A tryptophan, set in a loop just ahead of a cluster of cysteines, is the landmark of this site on a DUF411 domain-containing protein from Hyphomicrobiales. The binder was a 65-residue miniprotein. Nothing here was measured; both the structures and the effects on binding were computed.

Target: MSVYKTPWCGCCEAWVEAMKDAGYAVTVQDLEDLTQIKKQAEVSPDLEGCHTAVLDGERQYVLEGHVPLDAIDKLLREEPDMRGIAAPGMPAGSLGMGDDSDAEYNVYAFTGSSADTPQLFYQAGRD

Starting binder: DYEYVIDKMYNDWEIVRILAENDDYVRFRLYFRMKYSGFYYLGTFRYDYDENKLYMESARRVPPR

In silico complex, binder last:
Amino acid sequence: MSVYKTPWCGCCEAWVEAMKDAGYAVTVQDLEDLTQIKKQAEVSPDLEGCHTAVLDGERQYVLEGHVPLDAIDKLLREEPDMRGIAAPGMPAGSLGMGDDSDAEYNVYAFTGSSADTPQLFYQAGRD
Amino acid sequence: DYEYVIDKMYNDWEIVRILAENDDYVRFRLYFRMKYSGFYYLGTFRYDYDENKLYMESARRVPPR
Repeated sequence: MSVYKTPWCGCCEAWVEAMKDAGYAVTVQDLEDLTQIKKQAEVSPDLEGCHTAVLDGERQYVLEGHVPLDAIDKLLREEPDMRGIAAPGMPAGSLGMGDDSDAEYNVYAFTGSSADTPQLFYQAGRD
Repeated sequence: DYEYVIDKMYNDWEIVRILAENDDYVRFRLYFRMKYSGFYYLGTFRYDYDENKLYMESARRVPPR
């Protein structure tokens, strides 16, 4: 997994450590401006987060912002025909931002086309 | 300097209110613009002096001022 973040983002680093603890091989690139990475990743502007990750496997997926481990597990299991997933709105208590397992927030899947509305993919803190 | 870090990370920013300040950190409300989307947000941040790192605690999208 390749993670792109600014050098000064502390919560981004916490998210990276959670990925490493879960067993992902993580390469980090510190960039002062993430605009070009987010353009290349085709991140929906409504879904922009603090960092952008690219997960390589059978299919390549973009992980935008503080997406939880269970959403990534679902993504890899289902292999949807989508560009990636995002946790918009920088949810308080999300992974790397307080780590509250009871925090409720949505994870959306996006196609990379501005003509397509992002789809609800996973609901954190529900069940 | 936390203002330098904010200026590197965000556009069109303004510190709305200082919530707490001590030798270890400063905690504040920030109005800011994300570089990629160009959307405006209001958030709560903590800057750690020793690490020179900014921690976003919360943010919500807001209309431009």

In the starting model, the binder's first helix lay against that tryptophan, Trp8, and its fourth strand paired with the neighboring target backbone. A binder loop reached toward target Glu48.

## Trial 1: Y36Q/F39L

In that loop, binder Tyr36 lay against target Thr35, Lys38, Lys39, Val43 and Glu48, hydrogen-bonding to the Val43 backbone. Binder Phe39, on strand 3, met target Pro45 and Asp46. Binding was modeled for Y36Q/F39L, which hurt it. Glutamine reached only Thr35 and Lys38, and leucine hardly met its partners, suggesting that neither filled the space as the rings had.

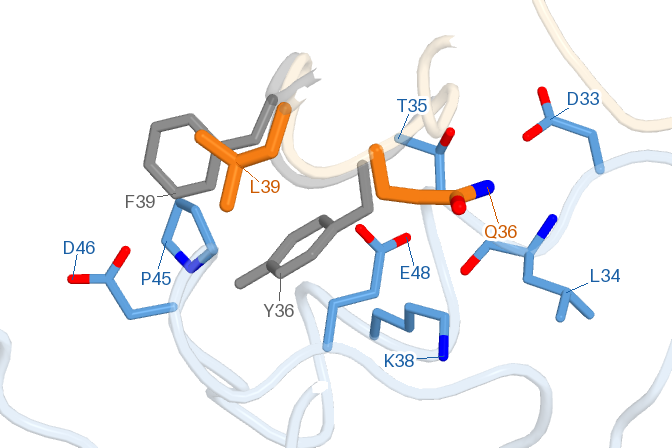
Y36Q/F39L near target Thr35, Lys38, Pro45 and Asp46, with old side chains gray, new ones orange and target residues blue. In every panel, a dashed line is a polar contact in that particular model; the text goes by what most predictions agree on, which may be fewer bonds.

## Trial 2: Y55W/M56A

On the binder's fourth strand, Tyr55 touched target Gly10, and Met56 touched target Cys50, Met90 and Met97. I'd call Y55W/M56A a predicted winner, and it was carried forward. Tryptophan extended onto target Cys11 and Ala14. Alanine kept only Met90, but binder Phe32 and Phe45 now joined it there, and binder Ser58 met target Ala92. The broader ring and a closer fit around Met90 may both have helped.

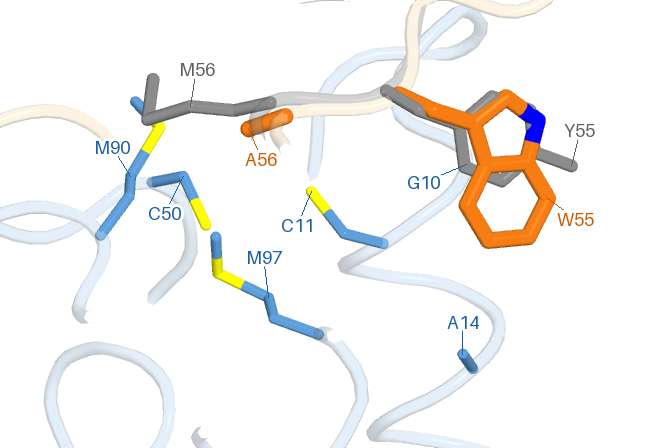
Y55W/M56A with target Gly10, Cys11, Ala14, Cys50, Met90 and Met97.

## Trial 3: K35P/R61P

The binder's loop residue Lys35 grazed target Glu32, Asp33, Thr35 and Glu48, while its Arg61, on strand 4, formed a salt bridge with target Asp46. Modeled here was K35P/R61P, which appeared to impair binding severely. The bridge vanished and binder Phe39 left target Pro45. The prolines may also have strained the backbone.

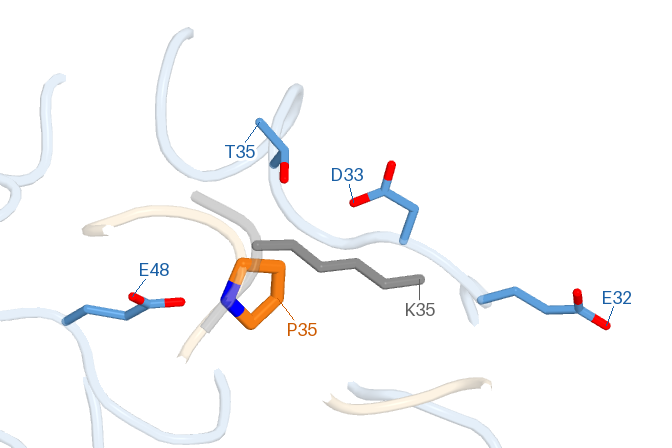
K35P with target Glu32, Asp33, Thr35 and Glu48.

## Trial 4: M9L/R61N

Binder Met9, in the first helix, rested on target Thr6 and Trp8, and binder Arg61 paired with target Asp46. It would seem that M9L/R61N left predicted affinity much lower. Leucine kept the methionine's partners, but asparagine made no lasting contact and binder Trp55 slipped off target Ala14. I suspect the lost charge pair, though it was not isolated.

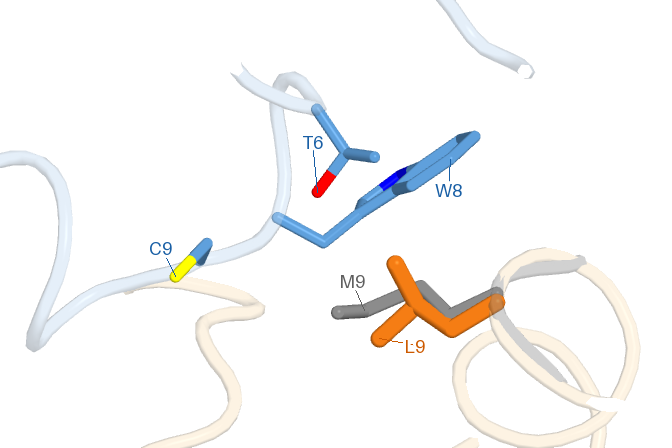
M9L with target Thr6, Trp8 and Cys9.

## Trial 5: K8Y/M34N

The binder's helical Lys8 lay on target Trp8 and bridged to target Glu32; its Met34, on strand 2, touched target Glu48. Binding was computed for K8Y/M34N, which hurt it badly. Tyrosine met both old partners without the salt bridge, and asparagine hydrogen-bonded to Glu48. These contacts do not readily explain so large a drop.

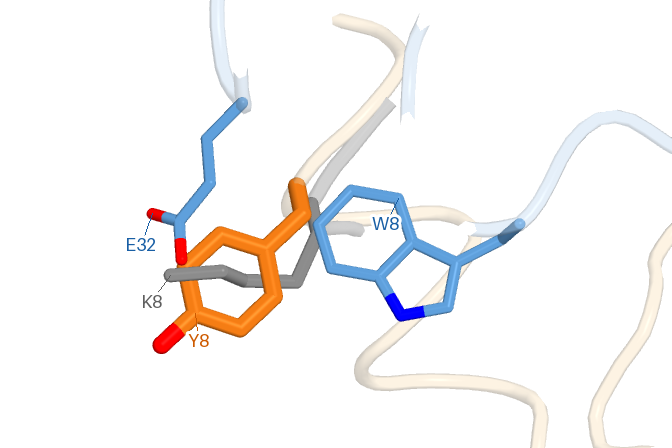
K8Y with target Trp8 and Glu32.

## Trial 6: Y36N/K53Q

Binder Tyr36 spanned the patch around target Val43. Binder Lys53, on strand 4, touched target Trp8, bonded to the Pro7 backbone and formed a salt bridge with Glu13. I'd call Y36N/K53Q a heavy loser for predicted binding. Asparagine reached only target Thr35 and Glu48, binder Ser37 lost its side-chain hold, and glutamine reduced the bridge to a hydrogen bond. New polar contacts apparently could not replace packing and charge.

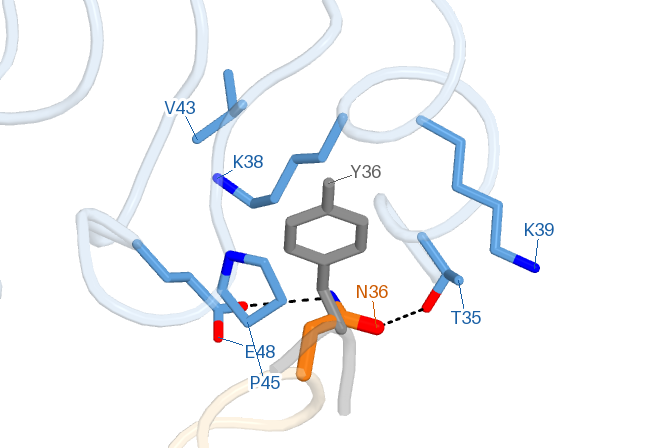
Y36N with target Thr35, Lys38, Lys39, Val43 and Glu48.

## Trial 7: S58V/A59H

Farther along the binder's fourth strand, Ser58 touched target Ala92, and Ala59 paired backbone to backbone with target Met90. When modeled, S58V/A59H appeared to impair binding greatly. The binder could not be placed reliably; perhaps such close backbones left no room for larger side chains.

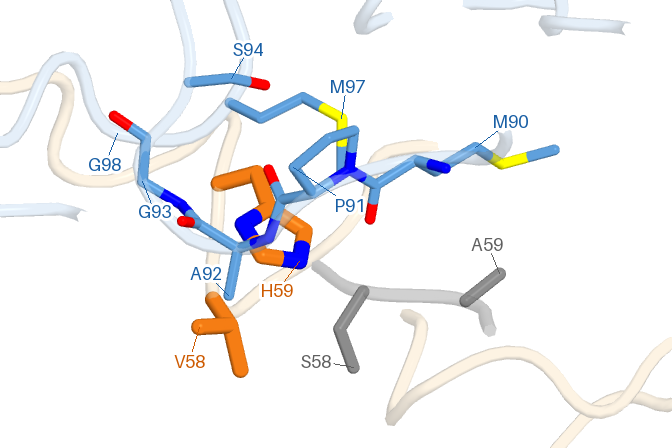
S58V/A59H laid onto the earlier pose, near target Met90, Pro91 and Ala92.

## Trial 8: L54Q/W55H

Binder Leu54 made backbone hydrogen bonds with target Trp8 and Gly10, and binder Trp55 covered target Gly10, Cys11 and Ala14. It would seem that L54Q/W55H left computed affinity far lower. No trustworthy arrangement emerged. More polar side chains may have unsettled this stretch of strand or its packing.

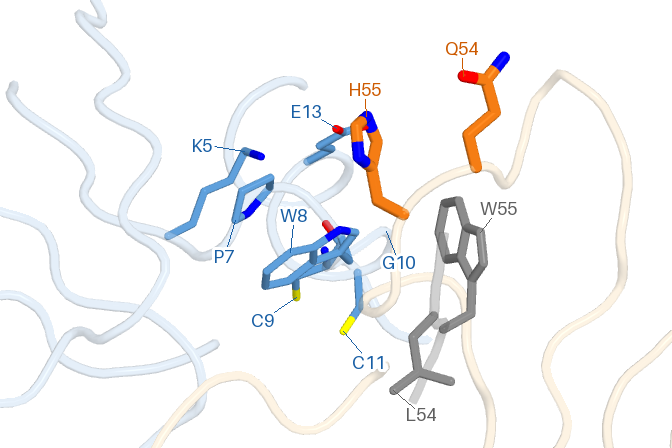
L54Q/W55H overlaid on the earlier pose, near target Trp8, Gly10 and Cys11.

## Trial 9: N52W/A56F

On the same binder strand, Asn52 skimmed target Trp8 and Ala56 sat against target Met90. Binding was predicted for N52W/A56F, and it suffered greatly. The binder's position became uncertain. A rigid ring at 56 could have crowded Met90, though the added tryptophan may share the blame.

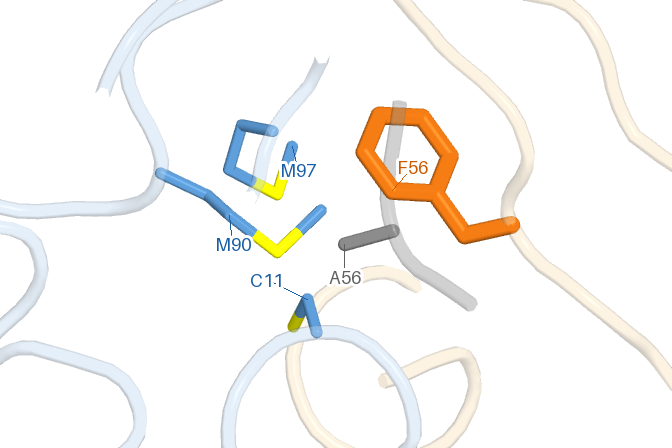
A56F with target Cys11, Met90 and Met97.

## Trial 10: S37N/Y41L

The binder's loop residue Ser37 touched target Pro45 and hydrogen-bonded to target Glu48 through both backbone and side chain. Its Tyr41, on strand 3, brushed target Glu48 and Gly89. I'd call S37N/Y41L a predicted loser by a wide margin. Asparagine's side chain bonded to the Pro45 backbone instead, leucine made no stable contact, and binder Tyr36 and Phe39 left Pro45. Serine probably fitted this turn better.

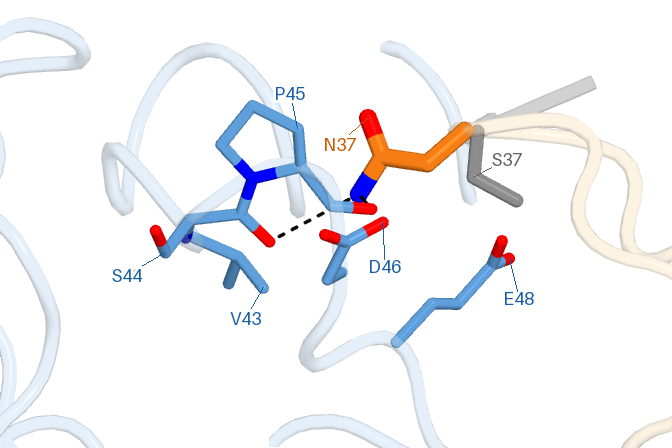
S37N with target Pro45, Asp46 and Glu48.

## Trial 11: K53I/R61H

Binder Lys53 and Arg61 formed salt bridges with target Glu13 and Asp46, respectively. The change modeled was K53I/R61H, and it appeared to impair binding. Isoleucine kept only target Trp8, and histidine held nothing consistently, suggesting that these target acids were better served by positive partners.

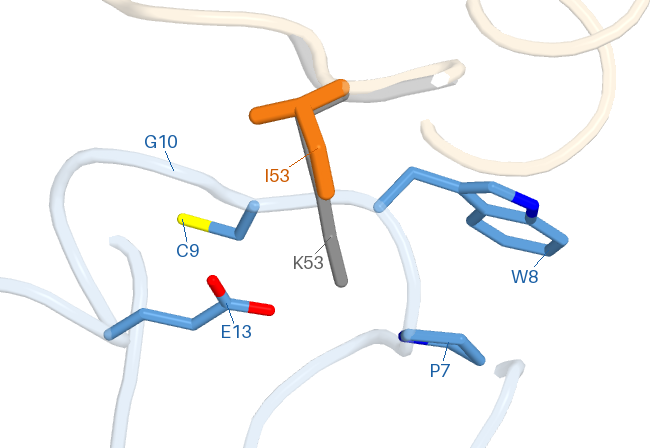
K53I with target Pro7, Trp8 and Glu13.

## Trial 12: V5M/M34R

Binder Val5, in the first helix, touched target Trp8, and binder Met34 lay against target Glu48. It would seem that V5M/M34R left expected affinity much lower. Arginine found no steady partner, and the binder shifted: its Tyr4 met target Trp8 and Glu32, its Met9 disengaged, and its Lys8 lost the salt bridge. Either longer side chain might have forced the move.

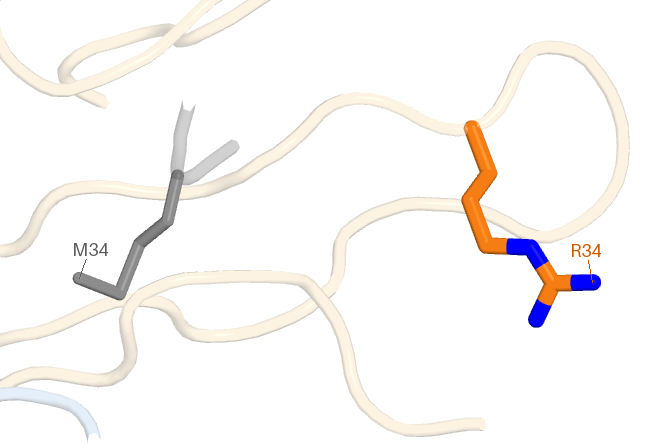
M34R with the old binder laid onto the new pose, and no target residue near enough to draw.

## Trial 13: K8A/E57R

Binder Lys8 engaged target Trp8 and Glu32, while binder Glu57, on strand 4, grazed target Ala92, Gly93 and Met97. Binding was modeled for K8A/E57R, which neither helped nor hurt appreciably and was not kept. Alanine still touched Trp8, and arginine stayed peripheral. The Glu32 bridge thus looked dispensable, unless the arginine offset its loss.

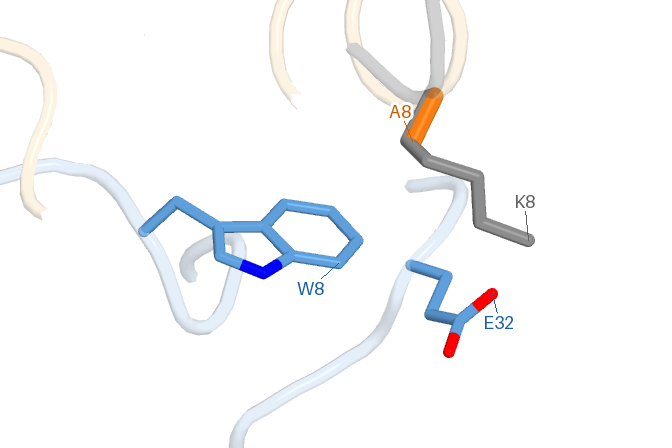
K8A with target Trp8 and Glu32.

## Trial 14: Y10I/S37M

Binder Tyr10, just past the first helix, touched target Met90, and binder Ser37 held target Pro45 and Glu48. I'd call Y10I/S37M a major loser in the prediction. It gave no dependable placement. Methionine lacks serine's hydroxyl and isoleucine lacks tyrosine's reach, and either loss might have mattered.

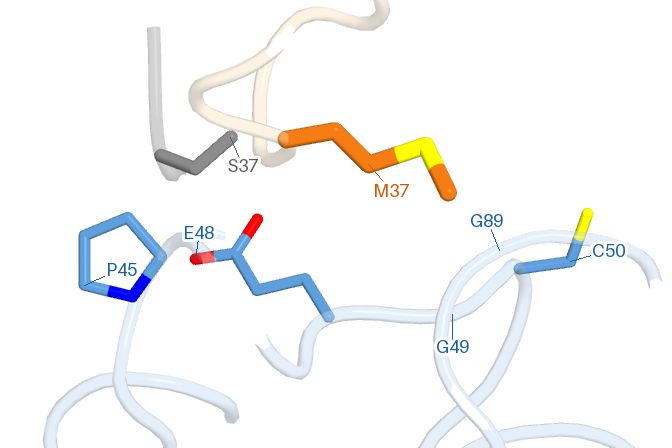
S37M with target Pro45, Glu48 and Gly49.

## Trial 15: Y49R/R60E

Neither binder Tyr49, in a loop, nor binder Arg60, on strand 4, touched the target consistently. Modeled in this case was Y49R/R60E, which appeared to enhance binding and joined Y55W/M56A in the best design so far. The new residues made no lasting contact either. Binder Lys53 no longer sat near the like charge of target Lys5, but it lost its bond to target Pro7, and binder Met9 left target Thr6. The contacts do not clearly explain the gain.

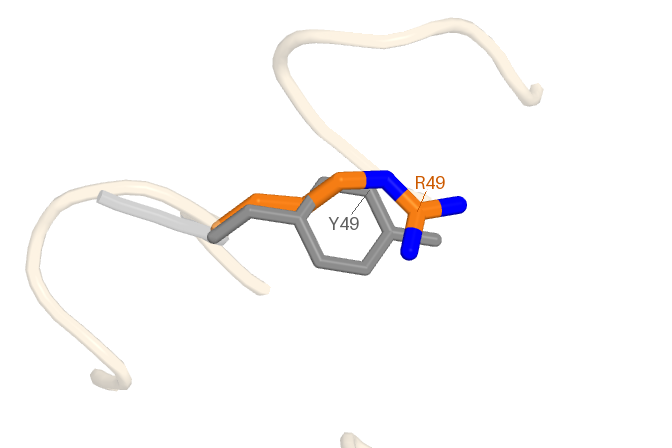
Y49R, with no target residue close enough to show.

## Trial 16: M9Q/E57A

Binder Met9 rested on target Trp8, and binder Glu57 still skimmed target Ala92, Gly93 and Met97. It would seem that M9Q/E57A left predicted affinity far below that of the best design so far. The complex could not be modeled with confidence. A polar amide may have suited the tryptophan poorly, though alanine could have contributed.

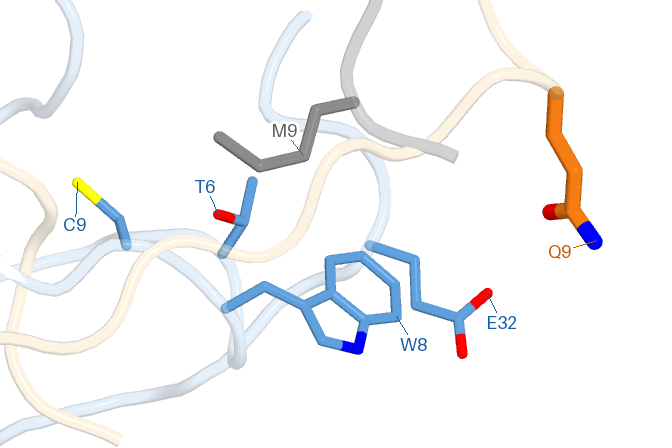
M9Q superimposed on the earlier pose, near target Thr6, Trp8 and Cys9.

## Trial 17: Y10M/N52L

Binder Tyr10 now only brushed target Met90, as binder Asn52 did target Trp8. Binding was computed for Y10M/N52L, which hurt it sharply. Methionine found no regular partner and leucine stayed marginal. Elsewhere, binder Met34 left target Glu48, and binder Tyr36 lost target Lys39 and its bond to Val43. The damage may have been indirect, through altered seating of the binder.

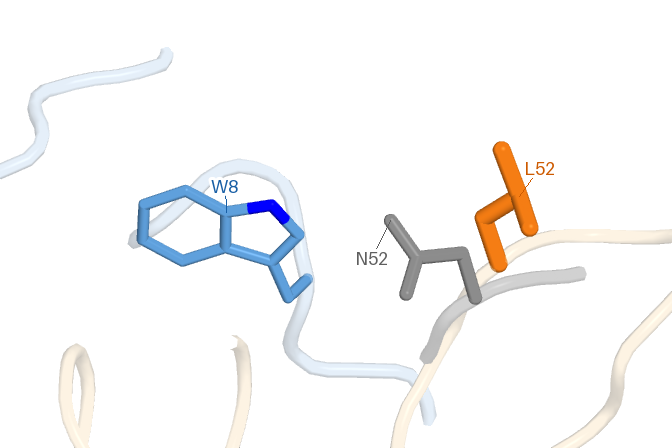
N52L with target Trp8.

## What the target wants

The best design overall came from trial 15 and carried Y49R/Y55W/M56A/R60E. It was predicted to bind far better than the start, with a confidently modeled interface.

Final binder: DYEYVIDKMYNDWEIVRILAENDDYVRFRLYFRMKYSGFYYLGTFRYDRDENKLWAESAERVPPR

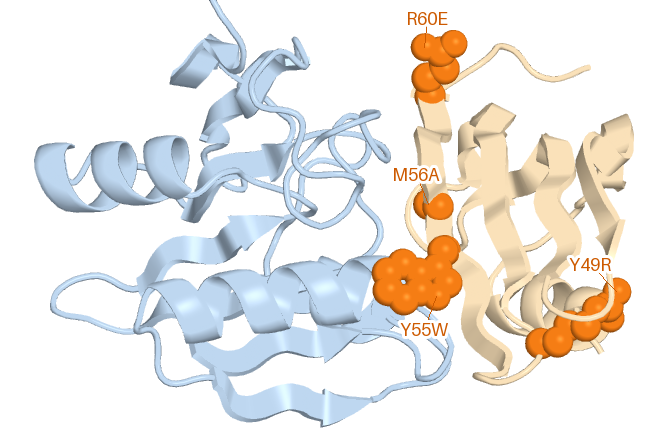
The final complex, with the target pale blue, the binder pale orange and the changed side chains as orange spheres.

The predictions favor a binder strand whose backbone pairs with target Trp8 and Gly10 through position 54, and with target Met90 through position 59. Along it, they favor a broad aromatic at 55, small residues at 56, 58 and 59, and positive charges at 53 and 61 facing target Glu13 and Asp46. Nonpolar binder side chains cover the target's hydrophobic landmarks: Val5 and Met9 on Trp8, and Phe32 and Phe45 on Met90. Around target Pro45 and Glu48, the preferred binder residues are Met34, Tyr36, Ser37 and Phe39, which combine packing with hydroxyl hydrogen bonds. Binder Arg49 and Glu60 are favored together, for unclear reasons.

The predictions disfavor crowding the strand near target Met90, shrinking binder Tyr36, enlarging binder Ser37 and removing the charge at binder position 61. Variants replacing the lightly engaged binder Tyr10 or Asn52 also fared badly. Because every change came paired with another, each single-position preference remains an inference.